# Antibody variants against the mouse BARD1 BRCT domain

On the BRCT domain of mouse BRCA1-associated RING domain protein 1 (BARD1), this antibody Fv covers a helical patch of methionine, leucine and isoleucine, along with a neighboring strand and more polar loops.

Target: NTGQRKNGPLVFIGSGLSSQQQKMLSKLETVLKAKKCMEFDSTVTHVIVPDEEAQSTLKCMLGILSGCWILKFDWVKACLDSKVREQEEKYEV

Starting Fv: VH: QVQLQQWGAGLLKPSETLSLTCAVYGGSFRNVLWSWIRQPPGKGLEWIGEIWQGGITLYNPSLKSRVTMSVDTSKNQFSLKVSSVTAADTAVYFCARRIFSRGGMQVWGKGTTVTVSS VL: QSVLTQPPSASGTPGQRVSISCSGSSSLDPINLVWWYQQLPGTAPKLLIFKKNSRPSGVPDRFSGSKSGTSASLAISGLRSEDEADYYCAALDISEIHRVFGTGTKVTVL

Folding the sequences together gives this model.
């Protein structure tokens, strides 16, 4: 069932994030033992946007086309609060 | 349930413009990708292009000079035009819709057969 | 000019395992960014596998994706007569930002 979370490496990229949001994403990298990319490549699993909407950015475009999770920033906040990986489905744009 | 209906002229002469329309029923027009794919008789699938909410379009480089896609959000329809057709454009043309969510359902139309006569 | 190459055909008897390879240039990266589609005769394609080995809801787990060296593979275990179809891989060309379908494989159930 594709609706279920799979084990695997977590590779984050932020799209259009403020400097404060970028710092929070870097903190989440540490908390979840993930990796953070500055440029999109085929290893990316999660694209994080600053609010409720997908953006017309290259990072979002490649993420959507690649089948990445495209998530509201609230996912990052939730994961930082709980110190665990929250279900992505609840935070999709 | 999301459903797609497609229509357009099925028989064309060389140099004419192919025009196909795909209508979406029962689904959101927000956060979706609309695609056109074709399949010549007895051959494989060829991606033509995709269009996003907001009008951003991606085209197969080999077809880009002859292809235009557009969206009419008031009618929940998207369209394909292929100019200057030849016999090589004979194919079944499929429209498809995909939502942004990871693993999101992709829905295909049933296809429209287009024949370019000699 | 990006091409994804598949064998033109594959066959097996009911219950067997059939594998289909998909290879292309490095810009396509079929190992990490591969989709697999099933096309039954006279119908539109249906998505079987996306991004490595993820299955949409309703696709049985006897369909799986994997890698072999620099190529991706689709495996069909427990082959059934209803699996007789054409199968296409697809990938995203990241450098040119467009999709490419593979050449297609006809699977025959003997």
């Amino acid at each position: 069932n594709t609706g279920q979370r799979k084990n695997g490496p977590l590779v984050f990229i932020g799209s259009g994030l403020s400097s404060q949001q970028q710092k929070m994403l870097s903190k989440l990298e540490t908390v979840l033992k993930a990796k953070k990319c500055m440029e999109f490549d085929s290893t990316v699993t999660h694209v994080i946007v600053p609010d409720e909407e997908a953006q017309s950015t290259l990072k979002c475009m490649l993420g959507i086309l690649s089948g990445c999770w495209i998530l509201k920033f609230d996912w990052v906040k939730a994961c930082l609060d709980s110190k665990v990986r929250e279900q992505e489905e609840k935070y999709e744009v | 349930q999301v459903q797609l209906q497609q229509w357009g002229a099925g028989l064309l002469k060389p140099s004419e413009t192919l025009s196909l329309t795909c209508a979406v029923y029962g689904g959101s027009f927000r956060n979706v990708l609309w695609s056109w794919i074709r399949q010549p008789p007895g051959k494989g699938l060829e991606w033509i292009g995709e269009i996003w909410q907001g009008g951003i379009t991606l085209y197969n480089p080999s077809l880009k000079s002859r292809v235009t896609m557009s969206v009419d959000t008031s009618k929940n329809q998207f369209s394909l035009k292929v100019s200057s057709v030849t016999a090589a454009d004979t194919a079944v043309y499929f429209c498809a819709r995909r939502i942004f969510s990871r693993g999101g359902m992709q829905v295909w139309g049933k296809g429209t057969t287009v024949t370019v006569s000699s | 000019q990006s091409v994804l190459t598949q064998p033109p055909s594959a066959s097996g008897t009911p219950g067997q395992r059939v594998s289909i390879s998909c290879s292309g240039s490095s810009s396509l990266d079929p190992i990490n960014l591969v989709w697999w589609y099933q096309q039954l005769p006279g119908t539109a394609p249906k998505l079987l596998i996306f991004k490595k080995n993820s299955r949409p809801s309703g696709v049985p787990d006897r369909f799986s994706g994997s890698k072999s060296g620099t190529s991706a593979s689709l495996a069909i275990s427990g082959l059934r007569s209803e699996d007789e179809a054409d199968y296409y891989c697809a990938a995203l060309d990241i450098s040119e930002i467009h999709r490419v379908f593979g050449t297609g494989t006809k699977v025959t159930v003997l």

All structures and binding effects here are computed, and none of these antibodies has been made or assayed. Numbering is sequential along each chain.

## Variant 1

Light-chain Arg55Asn and Ile97Thr are together predicted to be neutral. The smaller, polar Thr97 gives up packing against target Met61 and Leu62, while position 55 loses only a glancing contact. New packing between heavy-chain Trp52 and target Ala54 may compensate.

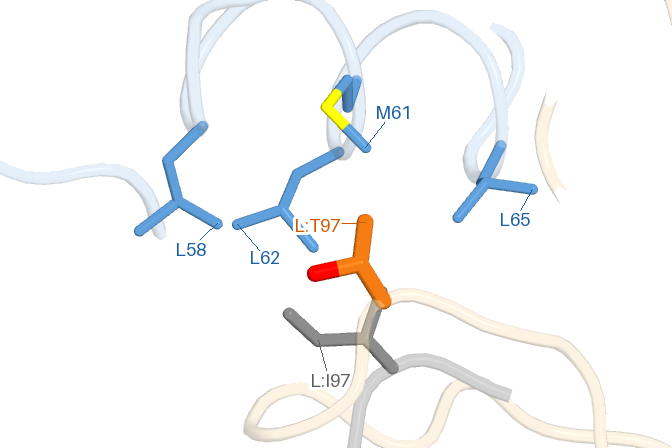
Light-chain Ile97Thr, with the old side chain gray, the new one orange, and target Leu58, Met61, Leu62 and Leu65 blue. Dashes in these pictures mark polar contacts in a single prediction; the text goes by what most predictions agree on, which may be fewer bonds.

## Variant 2

Heavy-chain Leu33Trp with light-chain Asp29Asn is a poorer predicted binder. Originally, Leu33 rests against target Ile64 and Asp29 hydrogen-bonds to target Ser42. Tryptophan may be too bulky here, but the variant cannot be placed reliably, so this explanation is tentative.

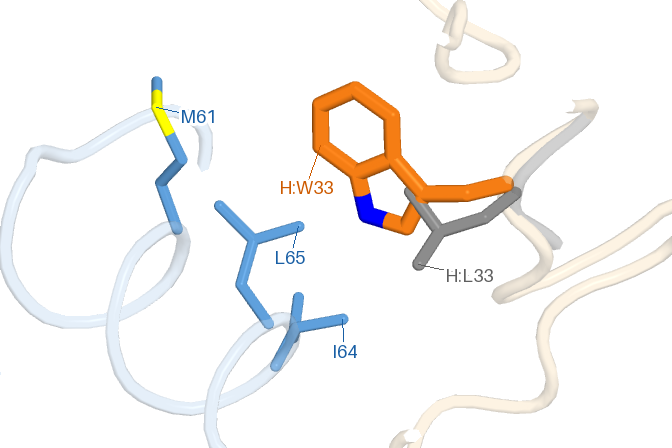
Heavy-chain Leu33Trp, overlaid on the earlier pose, with target Met61, Ile64 and Leu65.

## Variant 3

Heavy-chain Asn31Phe and light-chain Asn53Asp leave predicted affinity about the same. Phe31 only grazes target Glu92 and Val93, probably burying little of its ring, and neither residue at position 53 holds a contact.

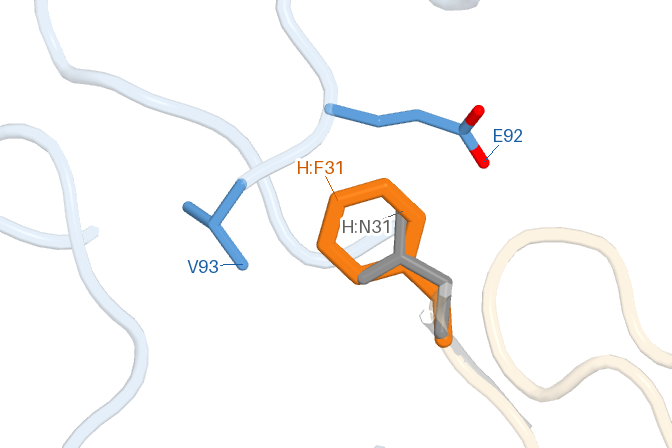
Heavy-chain Asn31Phe near target Glu92 and Val93, with the old binder overlaid on the new pose.

## Variant 4

Heavy-chain Trp52Arg plus light-chain Asp29Lys is predicted to be neutral. In a shifted pose, position 52 trades packing on target Ile64 for a hydrogen bond to the target's Val93 backbone, and Lys29 loses the bond to target Ser42. Gains and losses may cancel.

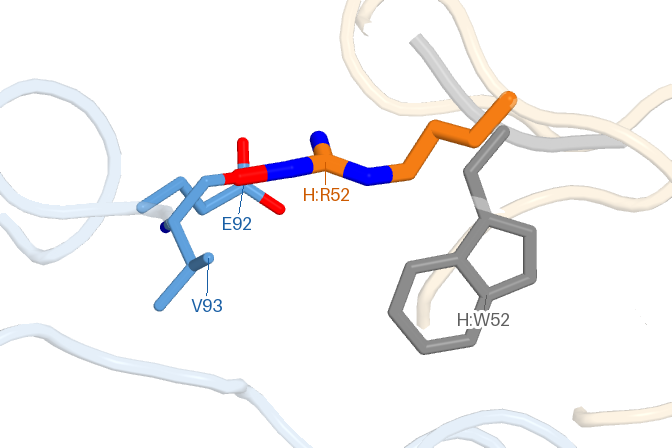
Heavy-chain Trp52Arg near target Glu92 and Val93, in the new pose.

## Variant 5

With light-chain Pro56His and Ile94His, predicted affinity hardly moves. His94 only brushes target Phe40 and Ser66 where isoleucine packs against target Ser42, suggesting that this packing is dispensable. Position 56 stays unengaged.

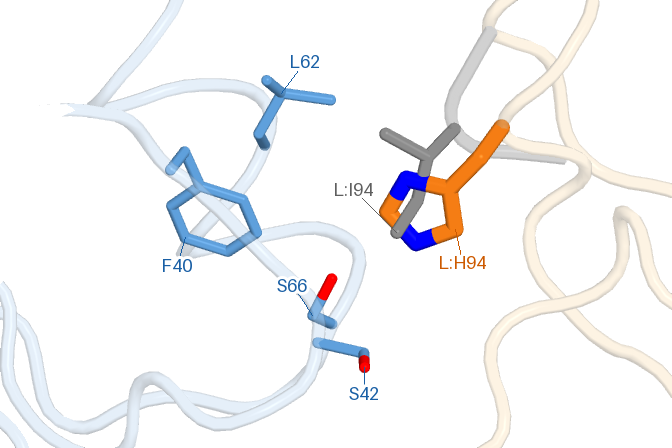
Light-chain Ile94His with target Phe40, Ser42, Leu62 and Ser66.

## Variant 6

Heavy-chain Asn31Asp with light-chain Asp29Arg is computed to be neutral. Neither new side chain keeps a steady contact. As the pose shifts, heavy-chain Trp52 reaches target Ala54, Ile70 and Val93, perhaps offsetting the lost bond to target Ser42.

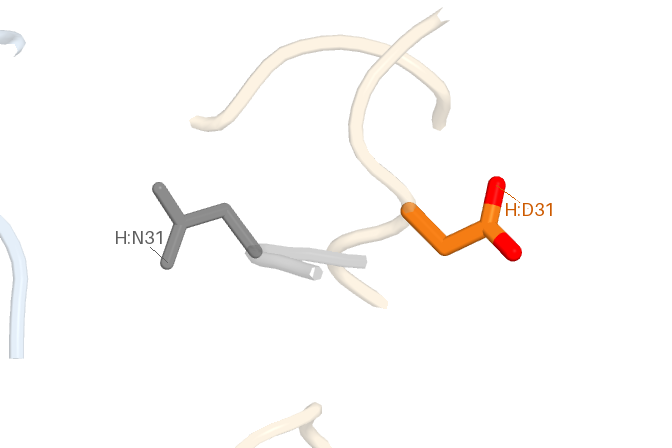
Heavy-chain Asn31Asp in the new pose, with no target residue close enough to draw.

## Variant 7

Light-chain Asp29Thr and Pro56Tyr make little difference to predicted binding. Neither new residue engages the target, and the Fv moves. Light-chain contacts with target Ser42, Leu62 and Ser66 thin out, while heavy-chain Arg30 and Asn31 gain possibly compensating hydrogen bonds to target Glu92.

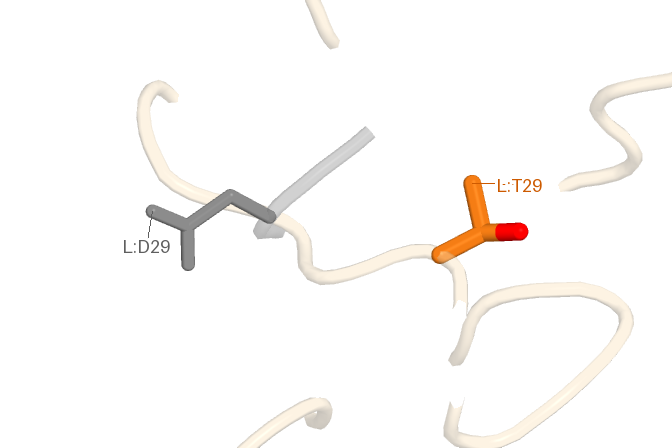
Light-chain Asp29Thr in the new pose, with no target residue near enough to show.

## Variant 8

Combining heavy-chain Ile56Leu and light-chain Leu33His is predicted to be neutral. Position 56 moves from target Ser56 to Thr57 and Met61. His33 retains its packing and adds a hydrogen bond to the target's Ser42 backbone, but heavy-chain Arg98 loses its bond to target Ile64, a plausibly even exchange.

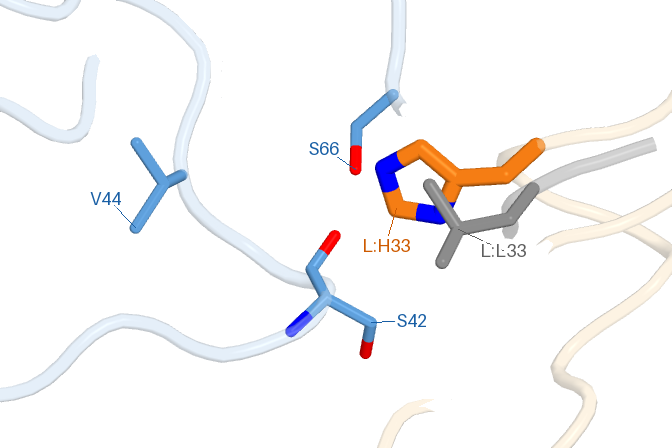
Light-chain Leu33His with target Ser42, Val44 and Ser66.

## Variant 9

After heavy-chain Arg30Tyr and light-chain Arg55Ser, predicted affinity is essentially unchanged. Both positions merely swap faint contacts, from target Glu53 to Glu92 and from target Asn1 to Thr2 respectively, so the arginines probably contribute little here.

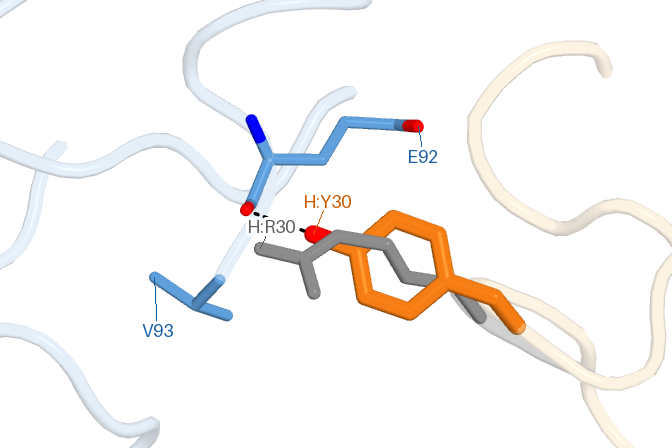
Heavy-chain Arg30Tyr near target Glu92 and Val93, in the new pose.

## Variant 10

Light-chain Asp29Gln with Asn32Leu is computed to be neutral. Gln29 loses the hydrogen bond to target Ser42, which position 32 skims before and after. The shifted pose adds packing on target Leu58, Ile64 and Leu65, which may make up the difference.

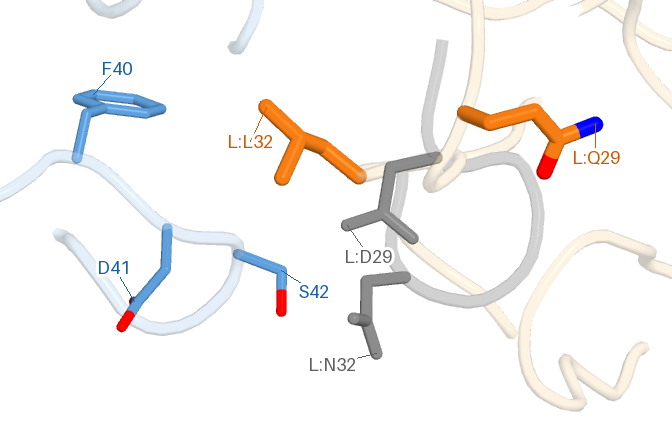
Light-chain Asn32Leu and Asp29Gln with target Phe40, Asp41 and Ser42, in the new pose.

## Variant 11

Heavy-chain Arg102Leu and light-chain Leu33Ser give a comparable predicted binder. Position 102 releases target Cys68 and Trp69, and the small Ser33 keeps target Ser42 but loses Ser66. The Fv resettles with heavy-chain packing on target Ala54, Leu65 and Val93, possibly balancing the losses. The starting Fv remains the best design so far.

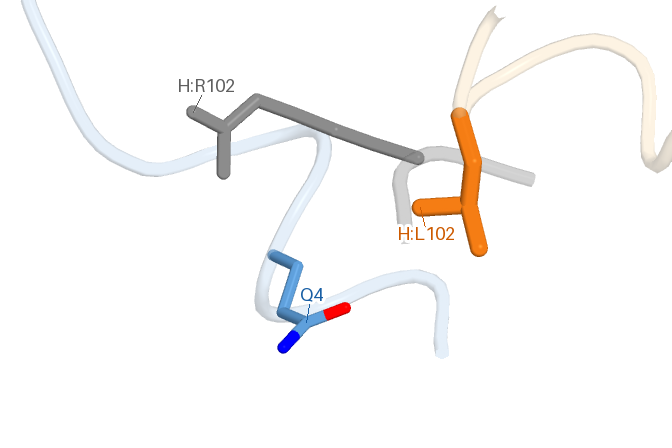
Heavy-chain Arg102Leu near target Gln4, in the new pose.

## Variant 12

Heavy-chain Ile99Arg and light-chain Lys51Arg are predicted to improve binding greatly, and both are carried forward. Where Ile99 has no stable partner, Arg99 forms a salt bridge with target Glu92. Arg51 keeps lysine's hydrogen bond to the target's Val44 backbone and adds one to the Ser66 backbone, as suits a guanidinium group with several donors. Heavy-chain Ser101 also bonds to the target's Ile70 backbone. Either edit, or both, could account for the gain.

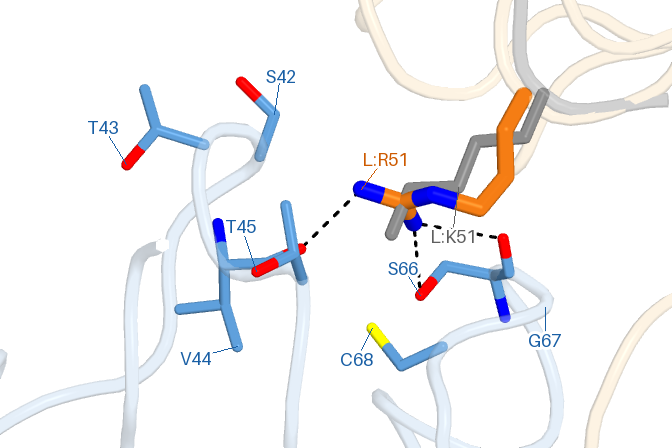
Light-chain Lys51Arg with target Ser42, Thr43, Val44, Thr45, Ser66, Gly67 and Cys68.

## Variant 13

Heavy-chain Leu33Glu with light-chain Phe50Gln is computed to be strongly unfavorable against the best design so far, and both are dropped. Leu33 lies loosely beside target Ile64 and Leu65, so glutamate may pay for placing a charge by nonpolar surface. Gln50 loses a marginal contact with target Gly67. These small contact changes do not explain so large a loss.

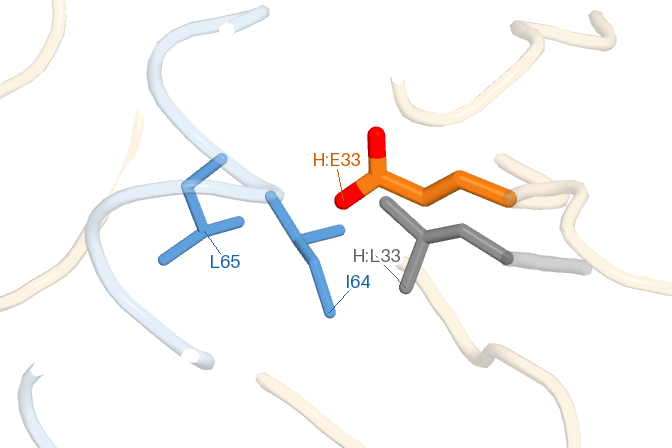
Heavy-chain Leu33Glu with target Ile64 and Leu65.

## Variant 14

With heavy-chain Phe100Ile and light-chain Ser54Trp, predicted affinity is higher than for variant 12, making this the best design so far. Ile100 keeps target Ile64 and exchanges Ala54 for Val93. The large Trp54 reaches target Lys6 and Thr45, where serine has no lasting contact. That added surface may help, though neither edit is tried alone.

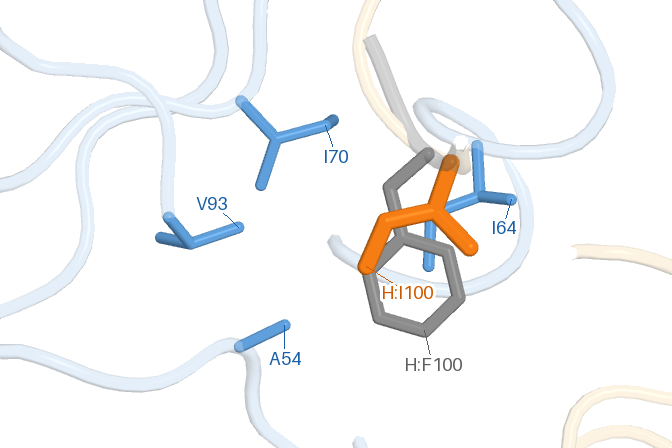
Heavy-chain Phe100Ile with target Ala54, Ile64, Ile70 and Val93.

## Variant 15

Heavy-chain Ile100Phe and Gly103Pro are predicted to be beneficial relative to variant 14, and both are kept. The restored phenylalanine spans target Ala54, Ile64, Ile70 and Val93. Pro103 replaces glycine's fleeting contacts with packing on target Gly67 and may stiffen CDR-H3. Their contributions cannot be separated.

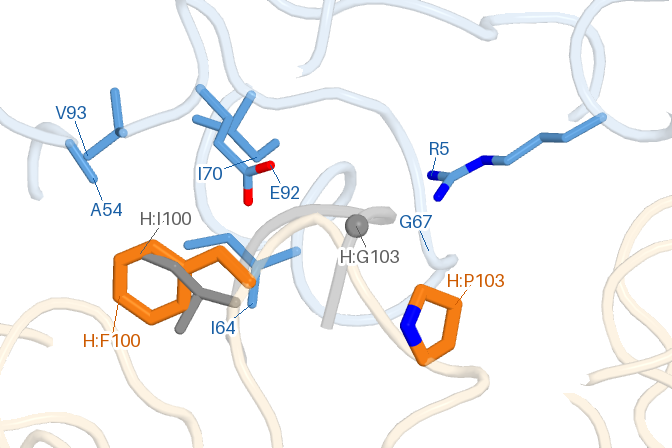
Heavy-chain Ile100Phe and Gly103Pro with target Arg5, Ala54, Ile64, Gly67, Ile70, Glu92 and Val93.

## What this target wants

Variant 15 is the best overall and a far better predicted binder than the start. It carries heavy-chain Ile99Arg and Gly103Pro with light-chain Lys51Arg and Ser54Trp, and its interface is modelled with confidence.

Final Fv: VH: QVQLQQWGAGLLKPSETLSLTCAVYGGSFRNVLWSWIRQPPGKGLEWIGEIWQGGITLYNPSLKSRVTMSVDTSKNQFSLKVSSVTAADTAVYFCARRRFSRPGMQVWGKGTTVTVSS VL: QSVLTQPPSASGTPGQRVSISCSGSSSLDPINLVWWYQQLPGTAPKLLIFRKNWRPSGVPDRFSGSKSGTSASLAISGLRSEDEADYYCAALDISEIHRVFGTGTKVTVL

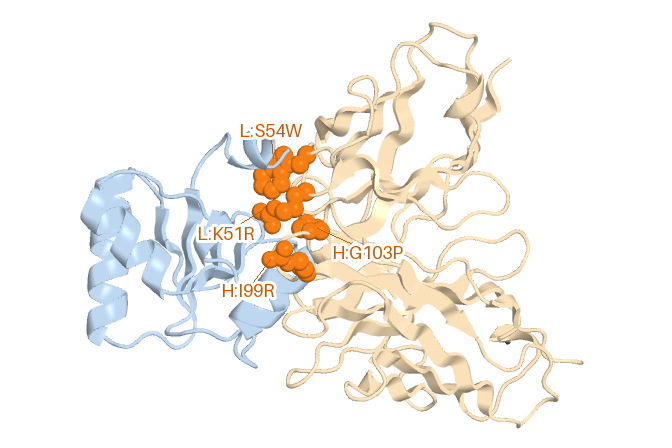
The final complex, with the target pale blue, the binder pale orange and side chains that differ from the start as orange spheres.

The predictions favor nonpolar cover for target Met61, Leu62, Ile64 and Leu65, supplied by heavy-chain Leu33, Trp52, Leu58 and Phe100 and light-chain Leu92 and Ile97. Arginines bond to the backbone of target residues 64, 65 and 66 from heavy-chain 98, light-chain 99 and light-chain 51, respectively.

They also favor positive charge in CDR-H3 near target Glu92, whose partner is heavy-chain Arg99 in variant 12 but Arg102 in the final model. Proline at heavy-chain 103 and tryptophan at light-chain 54, which ends up against target Arg5, each belong to a favorable pair.

Light-chain 29 accepts several polar replacements, and edits that only exchange glancing contacts bring no predicted gain. The pairs to avoid put charge or bulk at heavy-chain 33: glutamate alongside light-chain Phe50Gln and, less certainly, tryptophan alongside light-chain Asp29Asn.